The target was carboxypeptidase N subunit 2-like from Ostreidae, possibly a single domain of that protein.

Target sequence: MMQLVVLLSVVLSVLYSRETDACPDGCSCGNSSECDGTYVDCAYKGLSGVPTNISTDTCHLELGGNQITVIPNGIFDIMVNLQYLYLYTNQITVLPTGIFNTLVNLKYLYFHENKITVLPDGMFDTLVNLQRLILSSNKITTLPDGIFDTLVNLHEL

Starting nanobody (both chains numbered sequentially): QVQLQESGGGLVQAGSSLRLACAATGSIIHIPLMGWYRQAPGKQRGMVAIIRHFGSTEYADSVKGRFTISRDNAKNTVYLQMNSLKPEDTATYYCHADILPDDSPSGGDEDYWGQGTQVTVSS

Predicted structure:
């Protein structure tokens, strides 16, 4: 009984450590003081794509100031604790449909200074906790009807 | 409206230390990057050190092991601790920050520069 409980505790600790210790090469990671989880700071690192080794308990993801062009479908889906997502100052042209759908805890979403031309319908529909959305300095000419309707906590910038 | 204000320069002897500080003031949303650059007479302005929001740093090779950049996000202030100063460190030191101000004219991040503070290291 005691040996099995200790073994299960070690196994769970190892699994948890591997997820929380994941840090993309060249980035800085640690426990966040701003949210419950890990920060991943990859700002101004010359990245050409979104890194894949991001911990699932990440609550703050800083990808700004890079050269990212493509956001892979579903890349954020497992980061359900994400509260701060910064994608500003990149070269993103397309945001995949549903890319933010699992991020129900998101408070700040910055993707200003990109090359986005179209926002998919319902892009922000699940982001009911969003407080700040910054999308300026893109190539967007029209907005889908009702794109902001669920954003009841938003401070518009 | 957003401004960078530097302090801490001066005239010191070789082997001495100085600490520079730079505070960003105004209506600021986010400061992803702060740093220090320097320019000696007849030279181009060059990076000395940069620091990101959560504290990761980069240094010019000529200052590694002697200079330490740090940042206090509550005060929007960056510091440069300069140890083991050499005459070759003599320059005007400029604070730099990449800042998203609350009222950005471009709708995005802007580069801000301080006015410069002189550091002179005599042998």
């Amino acid at each position: 009984m005691m040996q099995l409980v200790v073994l299960l505790s070690v196994v769970l600790s190892v699994l948890y450590s591997r997820e929380t210790d994941a840090c993309p090469d060249g980035c800085s990671c640690g426990n966040s003081s701003e949210c419950d989880g890990t920060y991943v700071d990859c700002a101004y690192k010359g990245l050409s794509g979104v890194p894949t080794n991001i911990s699932t308990d990440t609550c703050h993801l800083e990808l700004g100031g890079n050269q990212i062009t493509v956001i892979p479908n579903g890349i954020f889906d497992i980061m359900v604790n994400l509260q701060y997502l910064y994608l500003y100052t990149n070269q993103i042209t397309v945001l995949p449909t549903g890319i933010f759908n699992t991020l129900v805890n998101l408070k700040y979403l910055y993707f200003h200074e990109n090359k986005i031309t179209v926002l998919p319908d319902g892009m922000f529909d699940t982001l009911v906790n969003l407080q700040r959305l910054i999308l300026s300095s893109n190539k967007i000419t029209t907005l889908p009807d009702g794109i902001f309707d669920t954003l009841v906590n938003l401070h518009e910038l | 409206q957003v401004q960078l204000q530097e302090s801490g320069g001066g005239l010191v002897q070789a082997g001495s230390s100085l600490r520079l500080a730079c505070a960003a003031t105004g209506s600021i949303i986010h400061i992803p990057l702060m740093g220090w650059y320097r320019q000696a007479p007849g030279k181009q302005r060059g990076m000395v050190a940069i620091i990101r929001h959560f504290g990761s740093t980069e240094y010019a090779d000529s200052v590694k092991g002697r200079f330490t950049i740090s940042r206090d996000n509550a005060k929007n202030t960056v510091y440069l601790q300069m140890n083991s100063l050499k005459p070759e460190d003599t320059a005007t030191y400029y604070c730099h920050a990449d800042i998203l101000p609350d009222d950005s004219p471009s709708g995005g991040d802007e580069d801000y520069w301080g006015q410069g503070t002189q550091v002179t290291v005599s042998s």

All structures and outcomes were computed rather than measured, so every statement about binding is a prediction from a modelled interface.

## Design 1: S56N and G108N

Once S56N and G108N were made, the predicted interaction was severely undermined. Ser56 in CDR2 had only grazed target Ser28, and Gly108 in CDR3 lay loosely against target His112, Glu113, Ser136 and Ser137. The variant could not be placed reliably, a result these light contacts did not explain. The starting nanobody remained the parent sequence.

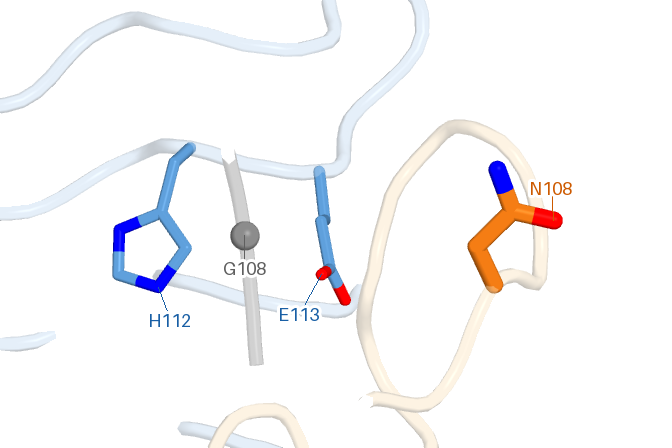
G108N near target His112 and Glu113, with the variant laid onto the earlier pose (old side chain gray, new orange, target residues blue). The close-ups each come from a single predicted structure, whose polar contacts are dashed; the text counts only contacts that most of the models share.

## Design 2: H53Y and D98V

H53Y with D98V moved predicted binding upward. In CDR2, Tyr53 kept the histidine's hydrogen bond to target Glu34 and also packed against that residue. In CDR3, Val98 replaced a hydrogen bond to target Tyr44 with nonpolar contact. Either added packing may have helped, and both substitutions entered the parent sequence.

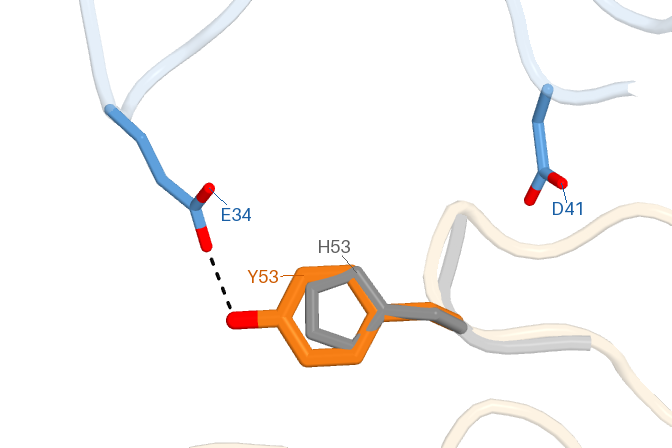
H53Y beside target Glu34 and Asp41.

## Design 3: I29F and D109L

With I29F and D109L, modelled target engagement was greatly reduced, and no dependable pose emerged. Ile29 in CDR1 had rested on target Tyr110 and Ile134, while Asp109 in CDR3 had hydrogen-bonded to target Thr89 and His112. Leucine cannot form those side-chain bonds, and phenylalanine may have been too bulky, but the effects were not separated.

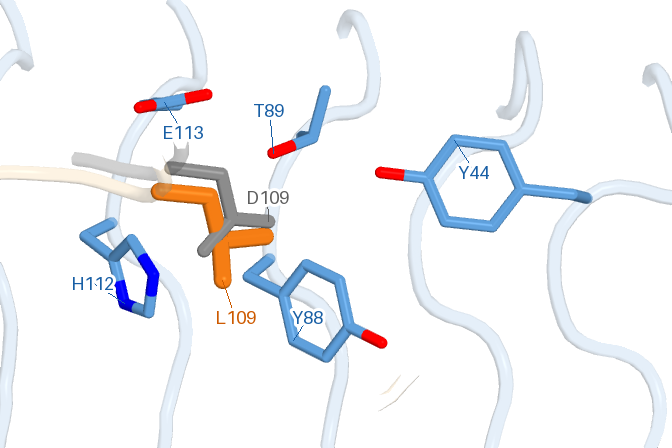
D109L among target Tyr44, Tyr88, Thr89, His112 and Glu113.

## Design 4: L33R and Y53R

L33R and Y53R made the nanobody a far poorer predicted binder. Arg53 formed a salt bridge with target Glu34 in place of the tyrosine's hydrogen bond and packing. In CDR1, Arg33 hardly reached target Tyr44, against which leucine had packed. The new charge pair apparently could not offset the lost packing and two hydrogen bonds lost elsewhere.

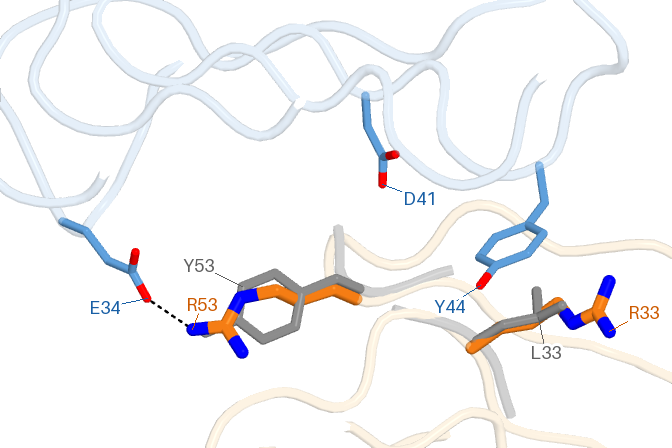
Y53R and L33R with target Glu34, Asp41 and Tyr44.

## Design 5: L100T and G108S

Between the parent sequence and the variant carrying L100T and G108S in CDR3, the better predicted binder was the parent. Ser108 gained packing on target Glu113 and a hydrogen bond to target Ser137. However, the shorter Thr100 gave up most of leucine's contact with target His112, and binder Asp109 lost its bond to target Thr89. These losses may have outweighed the gains.

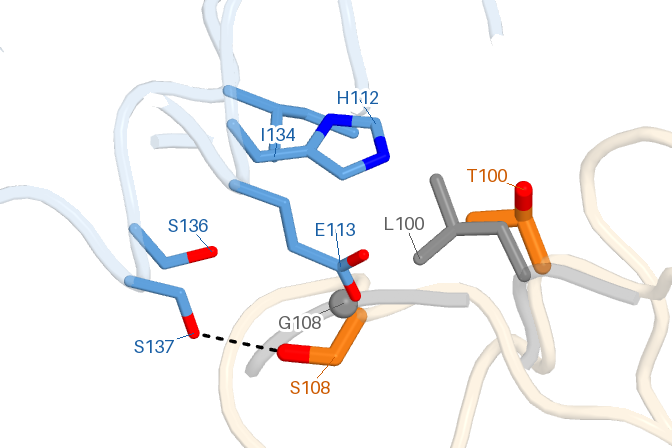
G108S and L100T near target His112, Glu113, Ile134, Ser136 and Ser137.

## Design 6: L33E and V98E

L33E and V98E were predicted to strongly disfavor complex formation, leaving no trustworthy pose. Binder Leu33 and Val98 had both packed against target Tyr44. Two carboxylates there would be costly to strip of water and could repel each other.

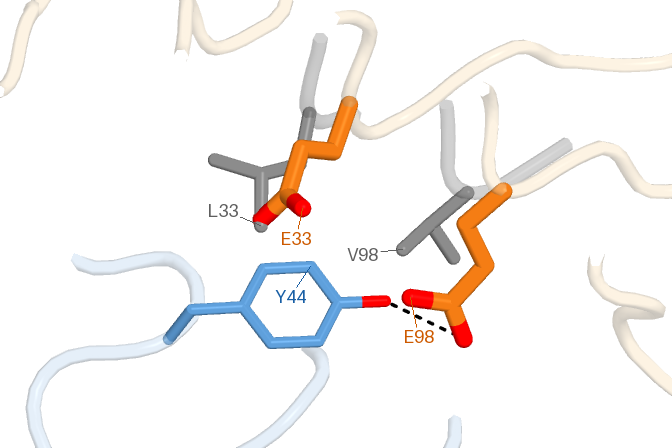
V98E and L33E beside target Tyr44.

## Design 7: R52Q and Y53H

After R52Q and Y53H were introduced in CDR2, the modelled interaction weakened. Arg52 had hydrogen-bonded to the backbone of target Ala43 and Tyr44, despite the like charge of nearby Lys45. Gln52 packed on target Asp41 but kept only the Ala43 bond. His53 retained the bond to target Glu34 without the packing, so either substitution could have been responsible.

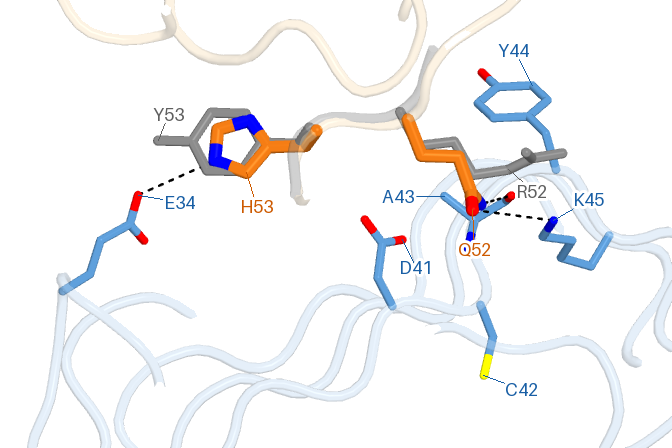
R52Q and Y53H with target Glu34 and Asp41 through Lys45.

## Design 8: I29Q and L100W

I29Q with L100W sent predicted binding sharply downward, and the complex could not be modelled with confidence. Glutamine put a polar amide where binder Ile29 had met target Tyr110 and Ile134. Tryptophan may have crowded the site where binder Leu100 had met target His112.

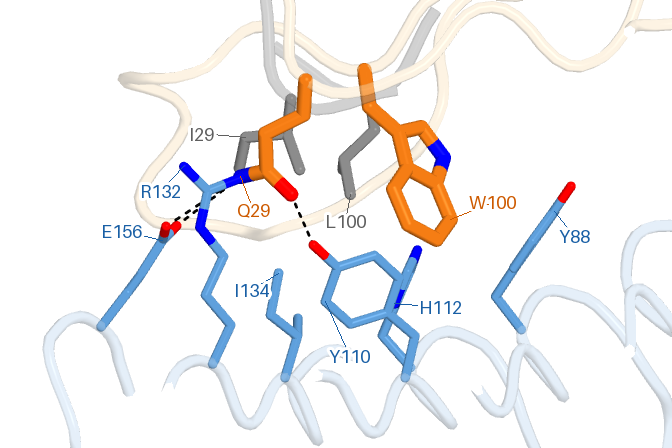
I29Q and L100W near target Tyr88, Tyr110, His112, Arg132, Ile134 and Glu156.

## Design 9: F54L and S56D

With F54L and S56D in CDR2, modelled target engagement was greatly improved. Leu54 kept phenylalanine's contacts with target Tyr39 and Asp41, left His60, and reached Ser28 and Cys29. Asp56 formed a salt bridge with target Lys45, which serine had only brushed.

The pose also shifted. Binder His30 gained a hydrogen bond and packing with target Tyr39, binder Ile29 moved from target Tyr110 to Tyr108, and binder Pro32 stopped packing on target Tyr44. Better fit and charge pairing may both have contributed, and this design became the parent sequence.

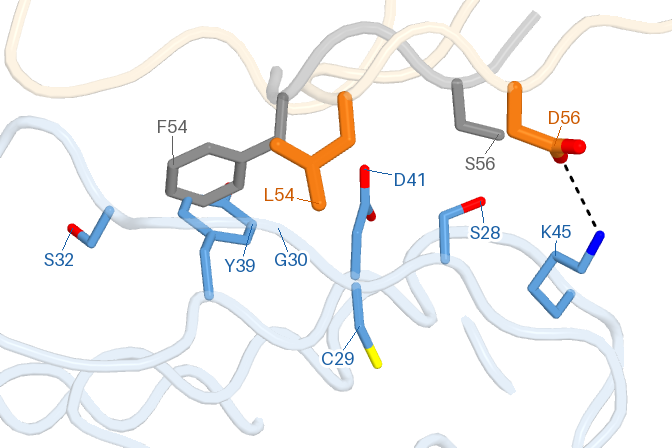
F54L and S56D with target Ser28, Cys29, Gly30, Ser32, Tyr39, Asp41 and Lys45.

## Design 10: L54I

L54I made the nanobody a weaker predicted binder. Ile54 kept most of leucine's contacts but exchanged target Ser28 for Gly30. Several CDR1 contacts reverted to their earlier arrangement, and binder His30 lost its hold on target Tyr39. Because the two side chains are isomers, the branching position, rather than size, probably mattered.

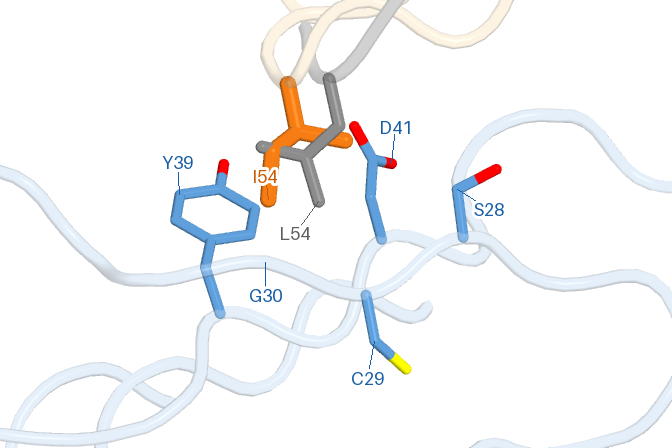
L54I against target Ser28, Cys29, Gly30, Tyr39 and Asp41.

## Design 11: D56Q and P105S

Of the parent sequence and the variant with D56Q and P105S, the parent was expected to bind better. Neutral Gln56 packed on target Ser28 but gave up the Lys45 salt bridge, and position 105 in CDR3 lost its faint contact with target Ser136. Binder Arg52 gained a salt bridge with target Asp41, while binder Tyr53 and Leu54 lost their backbone bonds to it. The result was consistent with a useful charge at position 56, although removing proline could also have loosened CDR3.

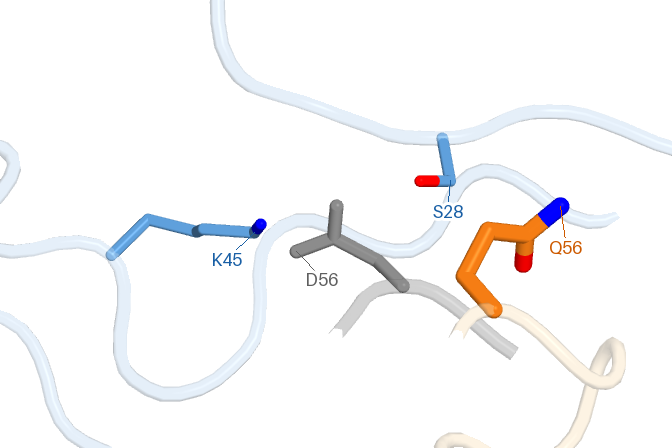
D56Q near target Ser28 and Lys45.

## Design 12: H30Y and L33D

H30Y and L33D in CDR1 were predicted to greatly hinder complex formation, and no credible pose was found. Binder His30 had hydrogen-bonded to target Tyr39 and packed on Tyr39 and Tyr86, where a larger ring may not have fitted. Aspartate also replaced the leucine against target Tyr44 with a short, charged side chain.

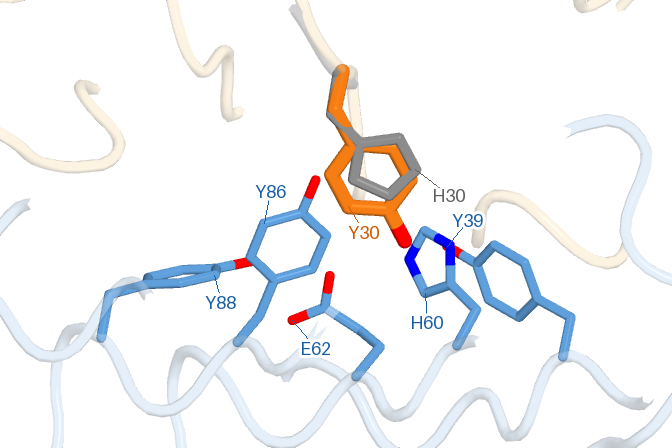
H30Y near target Tyr39, His60, Glu62, Tyr86 and Tyr88, with the variant laid onto the earlier pose.

## Design 13: D109F

Once D109F was made, the predicted interaction strengthened. In the current pose, binder Asp109 had no consistent target contact. Phe109 packed against target Tyr86, Tyr88 and Tyr110 and made a backbone hydrogen bond to His112. Binder Leu100 lost contact with the first two tyrosines and Ile29 with target Tyr108, but an aromatic ring apparently suited this cluster well enough to compensate. D109F joined the parent sequence.

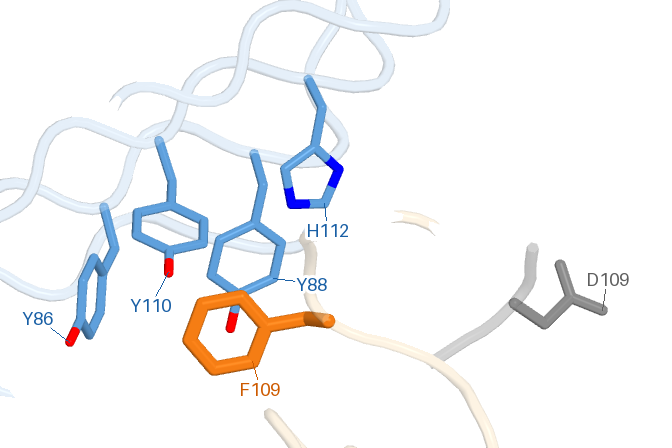
D109F with target Tyr86, Tyr88, Tyr110 and His112, with the old binder laid onto the new pose.

## Design 14: L33N

L33N lowered predicted binding. Asn33 still packed on target Tyr44, so the contacts alone did not explain the decline. A polar amide was probably a poorer partner than leucine for that ring, in keeping with the earlier designs that placed charges here.

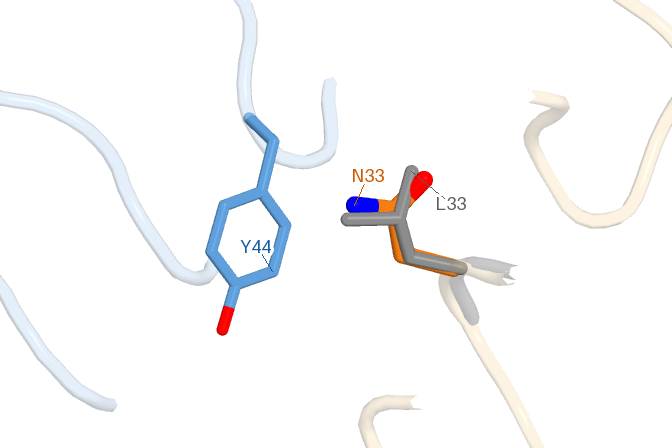
L33N beside target Tyr44.

## Design 15: R52E and F109E

With R52E and F109E, modelled engagement fell steeply, and the binder had no reliable placement. Glu52 might have complemented target Lys45, but its side chain could not donate arginine's hydrogen bonds to the target backbone. Glu109 replaced the ring in the target's tyrosine cluster with a charge. Either loss could have been decisive.

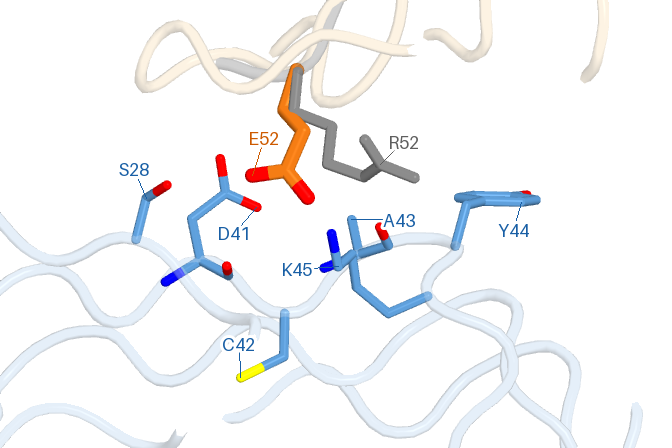
R52E near target Ser28 and Asp41 through Lys45, with the variant laid onto the earlier pose.

## Design 16: P32M

P32M made the nanobody a much worse predicted binder, with no convincing pose. Pro32 in CDR1 had only skimmed target Ala43, Glu62 and Tyr88, so lost contacts explained little. Proline may have held the loop in shape, or methionine may have been too long for the space.

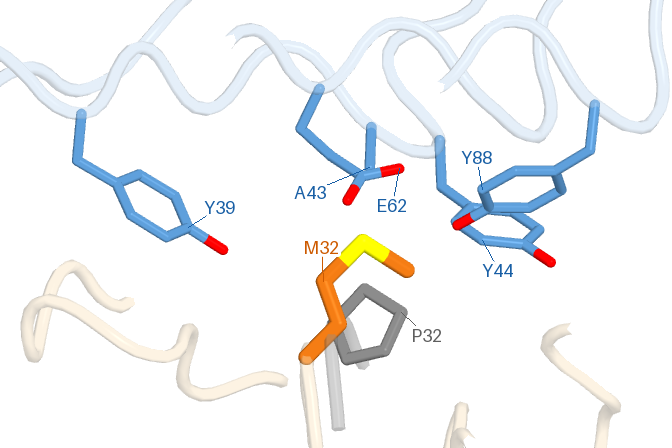
P32M among target Tyr39, Ala43, Tyr44, Glu62 and Tyr88.

## Design 17: H30Y and F109D

Between the parent sequence and the variant with H30Y and F109D, the parent was by far the better predicted binder. The pose shifted, and Tyr30 left target Tyr39 to hydrogen-bond with Glu62 and pack on Tyr86, Tyr88 and Tyr110, the cluster that Phe109 had occupied. Asp109 bonded to target His112 but lay near the like-charged Glu113. Binder Tyr53 and Leu54 also lost contacts, suggesting that the rearrangement came at the expense of CDR2.

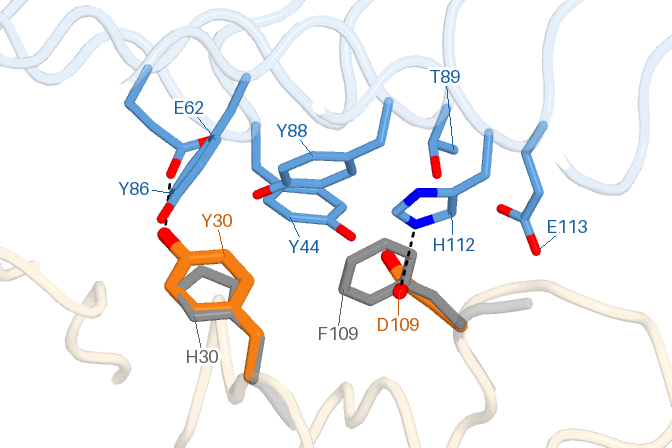
F109D and H30Y with target Tyr44, Glu62, Tyr86, Tyr88, Thr89, His112 and Glu113, with the old binder laid onto the new pose.

## What the predictions favored

Design 13 was the best overall, carrying H53Y, F54L, S56D, D98V and D109F. It had a confidently modelled interface and was predicted to bind far better than the starting nanobody.

Final sequence: QVQLQESGGGLVQAGSSLRLACAATGSIIHIPLMGWYRQAPGKQRGMVAIIRYLGDTEYADSVKGRFTISRDNAKNTVYLQMNSLKPEDTATYYCHAVILPDDSPSGGFEDYWGQGTQVTVSS

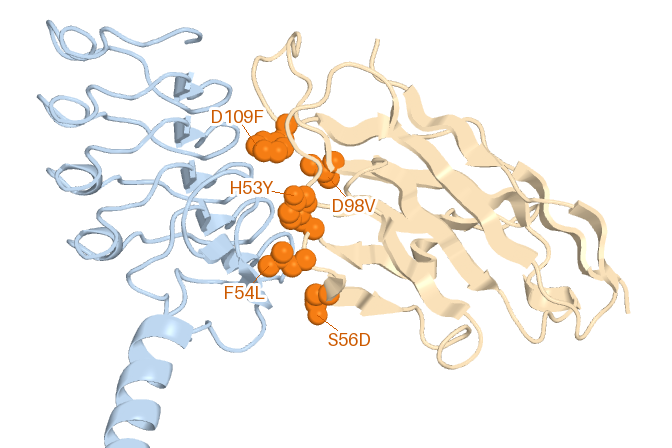
The final complex, with the target pale blue, the binder pale orange and side chains that differ from the start as orange spheres.

The predictions favored nonpolar packing on the target's tyrosines: binder Phe109 on Tyr86, Tyr88 and Tyr110, Leu100 on Tyr110, and Leu33 and Val98 on Tyr44. Around target Tyr39 and Asp41, they favored binder Tyr53 and leucine rather than isoleucine at position 54, with His30 hydrogen-bonding to Tyr39. Charged residues had specific partners: binder Asp56 paired with target Lys45, Asp102 paired with target Arg132, and Arg52 bonded to the backbone of target Ala43 and Tyr44.

The predictions argued against polar or charged residues at binder position 33, acidic residues at 109 and methionine in place of Pro32. Changes to Ile29, His30, Arg52 and Leu100 also fared poorly, although each was tested only alongside another substitution.